# Designing a minibinder for an IDEAL domain-containing protein

The target is an IDEAL domain-containing protein from Gracilibacillus.

Target sequence: MPFTDQFLKKDRALSLLYRAEMDKYFKLSMECLDKGEFTKSEMHFNHLQSLRRELIRMHRDKMAVDAAQDGLYRQLSDRELNARRNWF

Starting binder: MSEEEEEEEEEEEEELLEELLLAEEIDRMEDYVEAFRAKIRRILRRSSSDDDPSSGSISPEDRDQLIQILRKLDALRRVLRVAKRAIARA

The two are predicted to dock like this:
Amino acid sequence: MPFTDQFLKKDRALSLLYRAEMDKYFKLSMECLDKGEFTKSEMHFNHLQSLRRELIRMHRDKMAVDAAQDGLYRQLSDRELNARRNWF
Amino acid sequence: MSEEEEEEEEEEEEELLEELLLAEEIDRMEDYVEAFRAKIRRILRRSSSDDDPSSGSISPEDRDQLIQILRKLDALRRVLRVAKRAIARA
Repeated sequence: MPFTDQFLKKDRALSLLYRAEMDKYFKLSMECLDKGEFTKSEMHFNHLQSLRRELIRMHRDKMAVDAAQDGLYRQLSDRELNARRNWF
Repeated sequence: MSEEEEEEEEEEEEELLEELLLAEEIDRMEDYVEAFRAKIRRILRRSSSDDDPSSGSISPEDRDQLIQILRKLDALRRVLRVAKRAIARA
């Protein structure tokens, strides 16, 4: 399944941007380690983690929408079964 | 009745959330964490080694900061491993 299919349509462009920015901030954090700039390195990695948390939140938003839609389909199916008709 | 349906829906919702975790992003984060840990451990090894007298360029404050960063990375690695198991990787 493509990466963007794990998000709502409204979030797909942002999800790609955040994925690219995570790689950017990882590289910045590693460069700061090489320079001995440890506070800045930690700041960049913390920002990377905030981007990750946003991706997870957007993914959970999609899963919540999908779950609500599935629940609706189950209710419609249950109403047909509850009619107690001779469906054998 | 509807209370029983709510409880069933909540349980299914929890299962769906756990099953649909972002496996690709978990792998990327594991790679990031391991690379970051490896570089920090290399820096700490050089600063504490008997055979690296110039490594005293990192202060005790900086050394403590790097150790704290390692502890945060270890905690993150544990979380990522739990999440990876939850999605039942093939």

Every structure and every effect on binding described here is computed, and none has been measured.

## Helices 2 and 3 of the binder

What does the swap L66->N do in helix 3? Predicted binding is much weaker. Binder L66 rests against the target's F38, but with asparagine there the model cannot place the binder reliably. A polar amide is probably a poor substitute for leucine beside an aromatic ring. The starting binder remains the parent sequence.

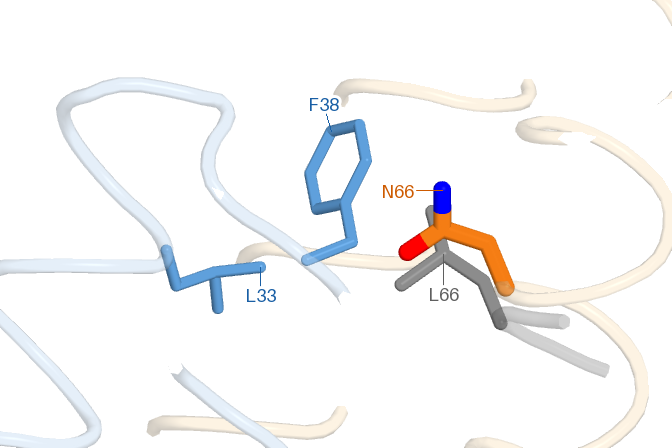
L66->N beside target L33 and F38, with the old side chain in gray, the new one in orange and target residues in blue. Only one of the repeated predictions is pictured each time, with dashes for its possible hydrogen bonds; only those that persist from model to model count as bonds in the text.

How does F36->W fare in helix 2? It is predicted to be tolerated, with no clear gain, and is not kept. Binder F36 nestles among target S29, M30, L33 and F45. Tryptophan gives up L33, reaches F26 and L48, and hydrogen bonds to S29, a trade that appears to come out even.

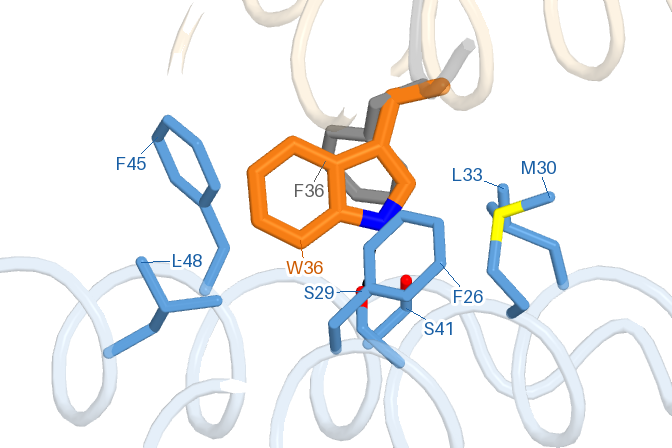
F36->W among target F26, S29, M30, L33, S41, F45 and L48.

What happens with D62->Y in helix 3? The binder is far less likely to bind, by the model, so aspartate stays. Binder D62 lies against target F38, and the tyrosine variant has no dependable docked position. Two aromatic rings might seem natural partners, but there may be too little room here for another.

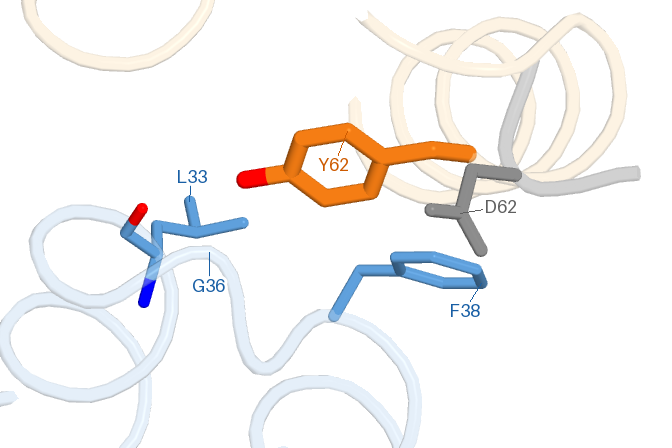
D62->Y near target L33, G36 and F38.

How does the interface respond to M29->R in helix 2? This swap is expected to hurt badly and is dropped. Binder M29 touches target F45, L48 and R52, whereas arginine forms a salt bridge with target D23 and the binder shifts. Binder V33 and F36 gain target F26, and Q65 gains target E42, but Y32 loses its hydrogen bond to target D23 and its contact with L48. The new charge pair apparently cannot repay the disrupted nonpolar packing.

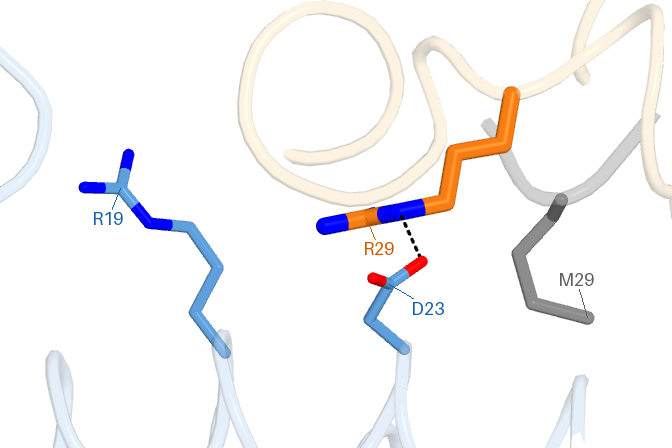
M29->R with target R19 and D23, the old binder superimposed on the new pose.

## The loop and helix 1

What comes of L22->S, in the loop before helix 2? Predicted binding is stronger. Binder L22 only grazes target I56 and H59, and serine has no lasting contact, but the binder settles differently. Its L16 now meets target H59 and M63, and the backbone of its E19 hydrogen bonds to target Q6. Binder R28 leaves the like charge of target R19, while binder M29 releases target L48 and R52.

The benefit seems indirect: a small polar residue may let the loop find a better fit. This variant becomes the parent sequence.

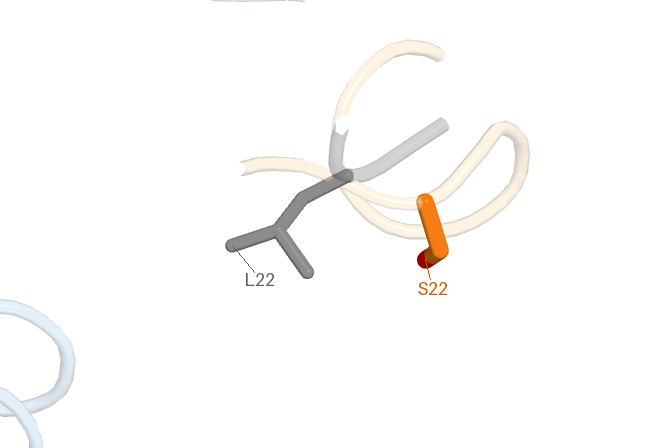
L22->S, with the old binder superimposed on the new pose and no target residue near enough to draw.

Does E9->Q matter in helix 1? Predicted binding is essentially unchanged, and the swap is not kept. Neither residue holds a persistent contact with the target, so removing this charge probably makes little difference to the interface.

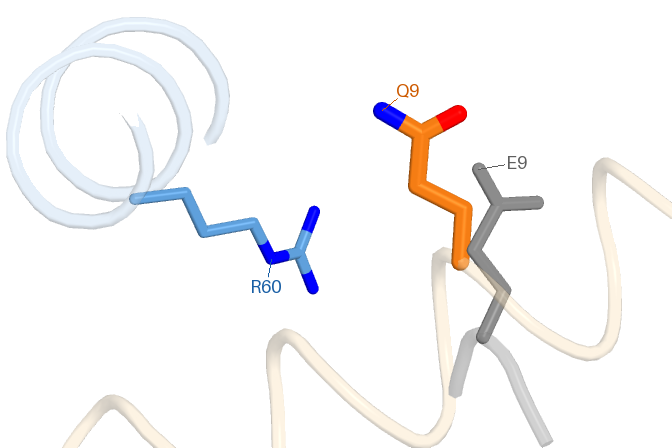
E9->Q near target R60.

And what of E12->D in the same helix? It is predicted to be tolerated, and the parent sequence stays as it is. Binder E12 forms a salt bridge with target R60, which the shorter aspartate does not maintain. That bridge seems to contribute little, as is common for charge pairs exposed to water.

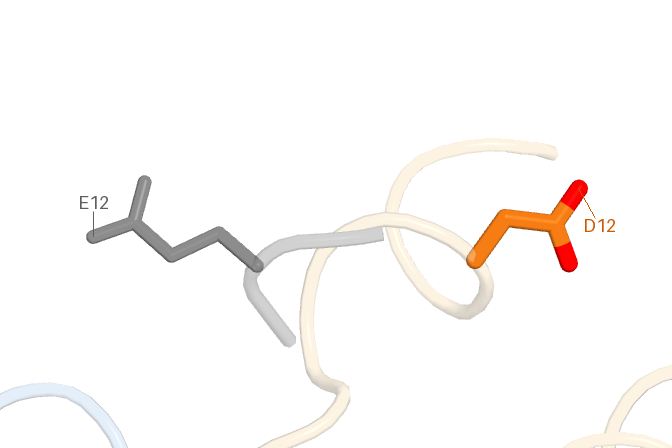
E12->D, with the old binder superimposed on the new pose and no target residue within drawing range.

## Along the helix pair

What is the effect of K39->A in helix 2? The swap is expected to hurt and is discarded. Binder K39 lies along target L33 and forms a salt bridge with D34, while alanine only brushes L33. Binder I43 picks up target L33, and Y32 loses target M30. Lysine offers both a hydrocarbon stem and a charged tip, and since alanine removes both, the trial cannot say which matters more.

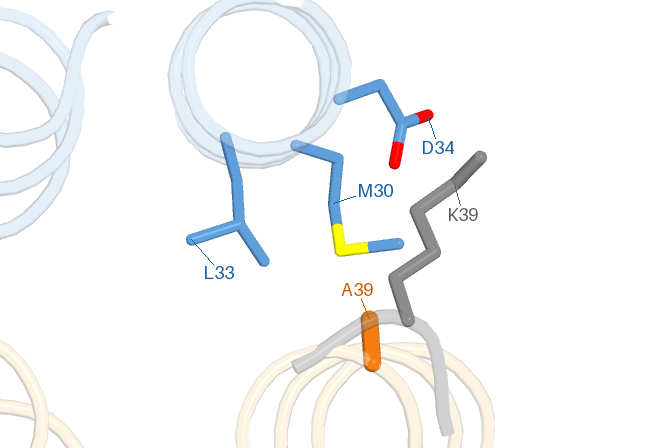
K39->A beside target M30, L33 and D34.

How does I43->Y play out, a turn further along? The binder is about as likely to bind as before, by the model, and isoleucine stays. Tyrosine preserves the contact with target F38, adds L33 and hydrogen bonds to that residue's backbone. Binder K39 also settles against target D34. However, binder F36 loses target F45 and Q65 loses its hydrogen bond to the backbone of target T39, so gains and losses may cancel.

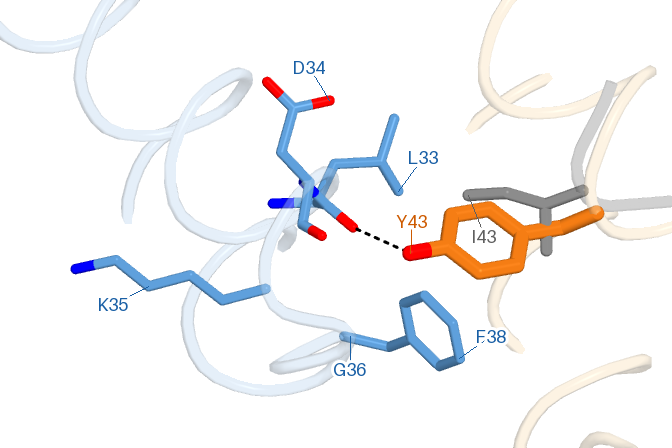
I43->Y with target L33, D34, K35, G36 and F38.

What does L76->V bring to helix 3? It is predicted to be severely damaging and is not adopted. Binder L76 presses against target F45 and R52, but valine only skims Q49 and R52. Binder L16 also loses target H59, and Q65 its hydrogen bond to the target's T39 backbone. Valine is nonpolar too, but probably too short to reach F45, and its branching near the backbone suits a helix less well.

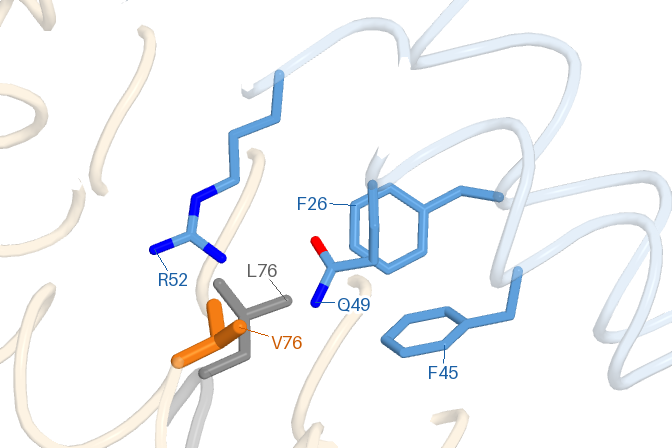
L76->V facing target F26, F45, Q49 and R52.

What does the model make of L66->Y? Predicted binding is far weaker, so leucine remains. In place of the contact between binder L66 and target F38, there is no trustworthy arrangement of the complex. Taken with the asparagine trial, this suggests that the position needs both the nonpolar character and the moderate size of leucine.

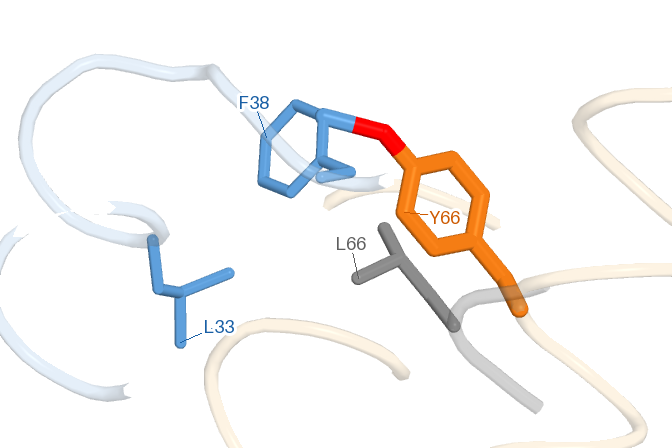
L66->Y beside target L33 and F38.

How does F36->W fare now that the parent sequence carries S22? Here it is expected to hurt greatly, and it is dropped. Binder F36 now touches target F26 as well as S29, M30, L33 and F45, and with tryptophan the model finds no convincing placement. The same swap was neutral earlier, so perhaps the shifted binder leaves less room for a larger ring. A swap's effect can depend on the sequence around it.

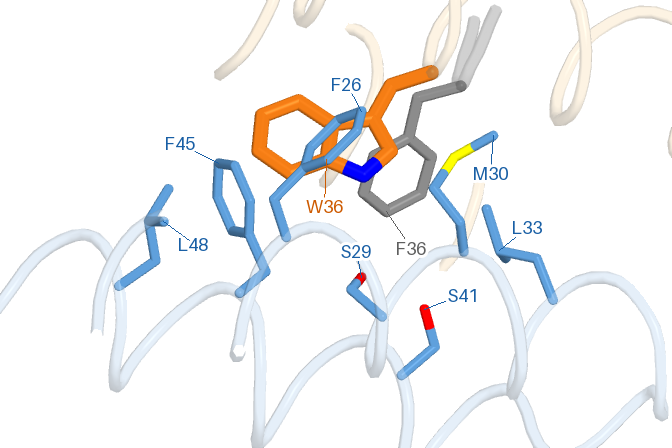
F36->W in the S22 binder, among target F26, S29, M30, L33, S41, F45 and L48.

What follows from reversing a charge in helix 3 with K72->D? The swap is predicted to be tolerated, though it gains nothing and is not kept. Binder K72 forms a salt bridge with target E42, hydrogen bonds to N46 and touches F45. Aspartate retains only F45. Binder E19 also loses its hydrogen bond to target Q6, and Q65 loses contacts with target T39. These polar links look dispensable, possibly because the surrounding nonpolar contacts do more of the work.

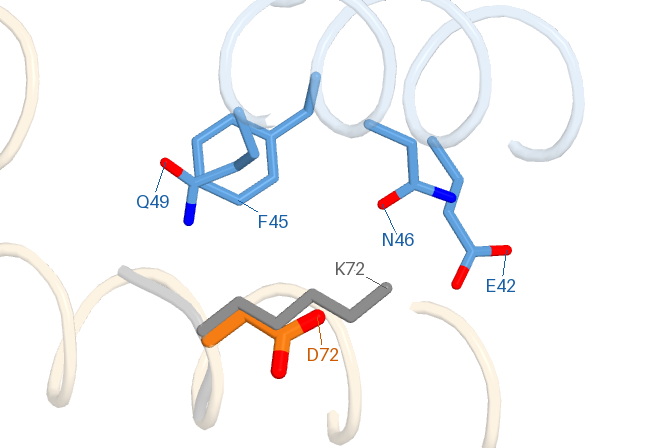
K72->D near target E42, F45, N46 and Q49.

## Helices 1 and 2 and the loop between them

What if a side chain is removed altogether, with E12->G? Predicted binding holds roughly steady, and the parent sequence is unchanged. The salt bridge from binder E12 to target R60 disappears, along with the hydrogen bond from binder E19 to target Q6. Like aspartate before it, glycine suggests that the bridge is optional.

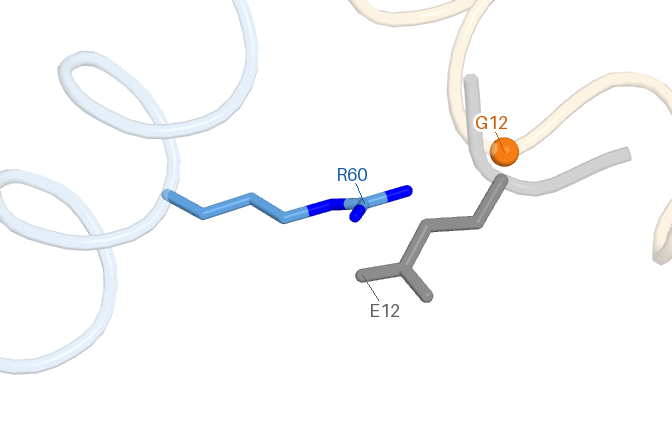
E12->G near target R60.

How does the neighboring swap E13->F turn out? The binder is much less likely to bind, by the model, and glutamate stays. Binder E13 touches target I56, and phenylalanine touches both I56 and R52. Elsewhere binder I43 gains target L33, but L20 loses target L55, and M29 loses target M22 and F26. The ring may win its local contact at the cost of more useful packing farther away.

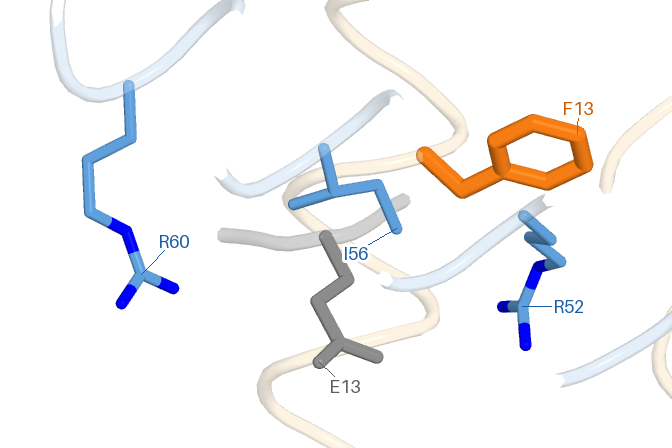
E13->F with target R52, I56 and R60.

What difference does Y32->F make in helix 2? Predicted binding is weaker, so tyrosine is retained. Both rings lie against target F26, K27 and M30, and the contacts do not explain the result. The missing hydroxyl hydrogen bonds to target D23 in the starting complex, but that bond is not evident in this parent sequence.

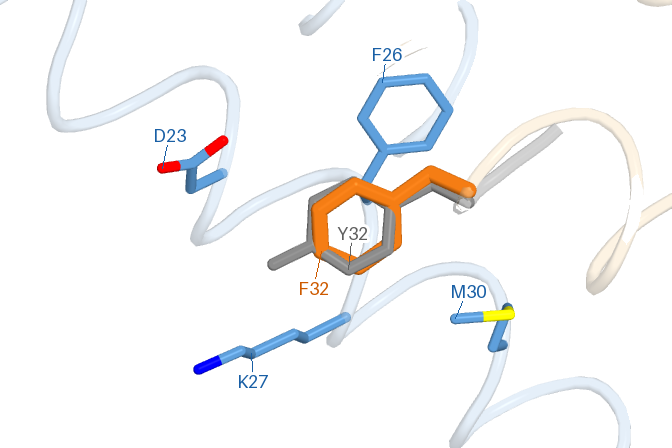
Y32->F beside target D23, F26, K27 and M30.

What happens in the loop with L20->I? The swap is predicted to be advantageous and enters the parent sequence. Binder L20 touches target Q6, F7, L55, I56 and H59. Isoleucine keeps F7, I56 and H59, and trades Q6 and L55 for F3. Binder L17 gains target I56, while E19 exchanges its hydrogen bond to target Q6 for contact with H59. The two side chains are the same size, so shape probably matters: isoleucine may fit this largely nonpolar patch better and help seat its neighbors.

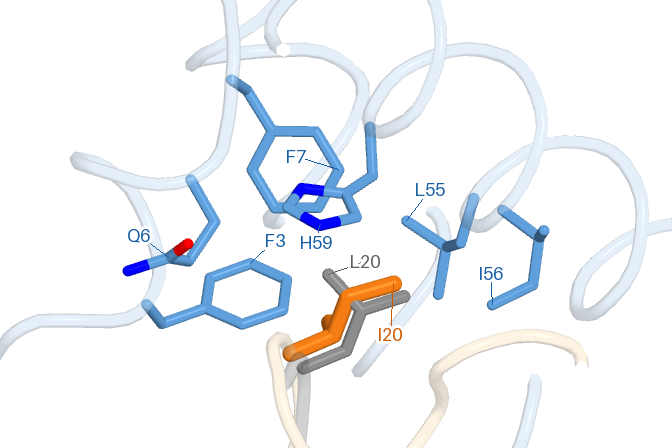
L20->I among target F3, Q6, F7, L55, I56 and H59.

## Helix 3 and the tail

What does I69->M do in helix 3? It is expected neither to help nor to hurt, and is not kept. Binder I69 lies against target E42, and the longer methionine also reaches S41. Binder I43 gains target L33, while Q65 loses a hydrogen bond to target T39. The position seems to accept either nonpolar shape.

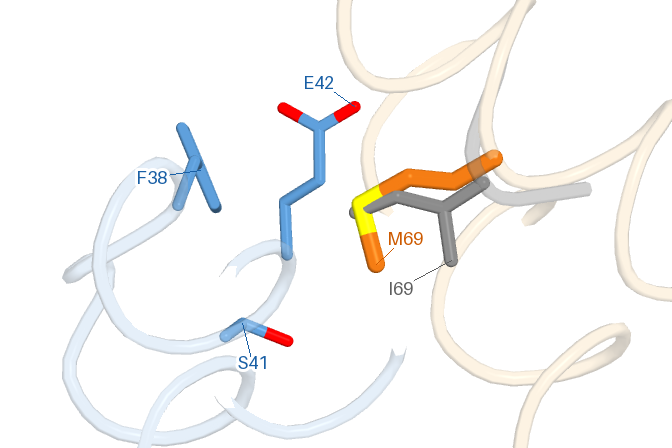
I69->M near target F38, S41 and E42.

Does A90->M, at the binder's C-terminus, change anything? Predicted binding stays much the same, and alanine remains. Neither side chain engages the target consistently, so the added nonpolar surface presumably has no partner.

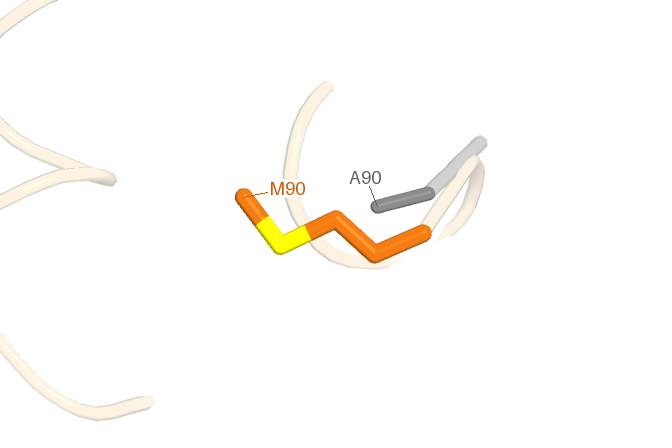
A90->M, with no target residue close enough to show.

## What this target wants

The best design carries L20->I/L22->S. Its predicted binding is much stronger than that of the starting binder, and its interface is modelled with confidence.

Final binder: MSEEEEEEEEEEEEELLEEILSAEEIDRMEDYVEAFRAKIRRILRRSSSDDDPSSGSISPEDRDQLIQILRKLDALRRVLRVAKRAIARA

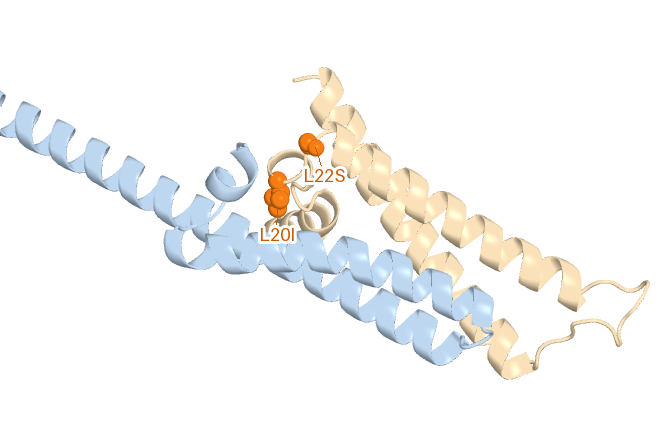
The final complex, with the target in pale blue, the binder in pale orange and the side chains that differ from the start as orange spheres.

The predictions favor well-fitted nonpolar side chains against the target's F26, M30, L33, F38 and F45. On the binder, that means phenylalanine at 36, leucine at 66 beside target F38, and leucine at 76 to reach target F45. They also favor methionine over arginine at 29, tyrosine over phenylalanine at 32, aspartate over tyrosine at 62, and lysine over alanine at 39, where it spans target L33 and D34.

In the binder's loop, the predictions favor isoleucine at 20, facing target F3, F7, I56 and H59, and a small polar serine at 22. Binder positions 9, 12, 43, 69, 72 and 90 tolerate the swaps tried, and the salt bridges to target R60 and E42 appear optional.

The changes to avoid, by the model, are extra aromatic bulk at binder positions 13, 36, 62 and 66, a polar residue at 66, a positive charge at 29, and shorter side chains at 39 and 76. A new contact is expected to help only when it does not cost better ones elsewhere.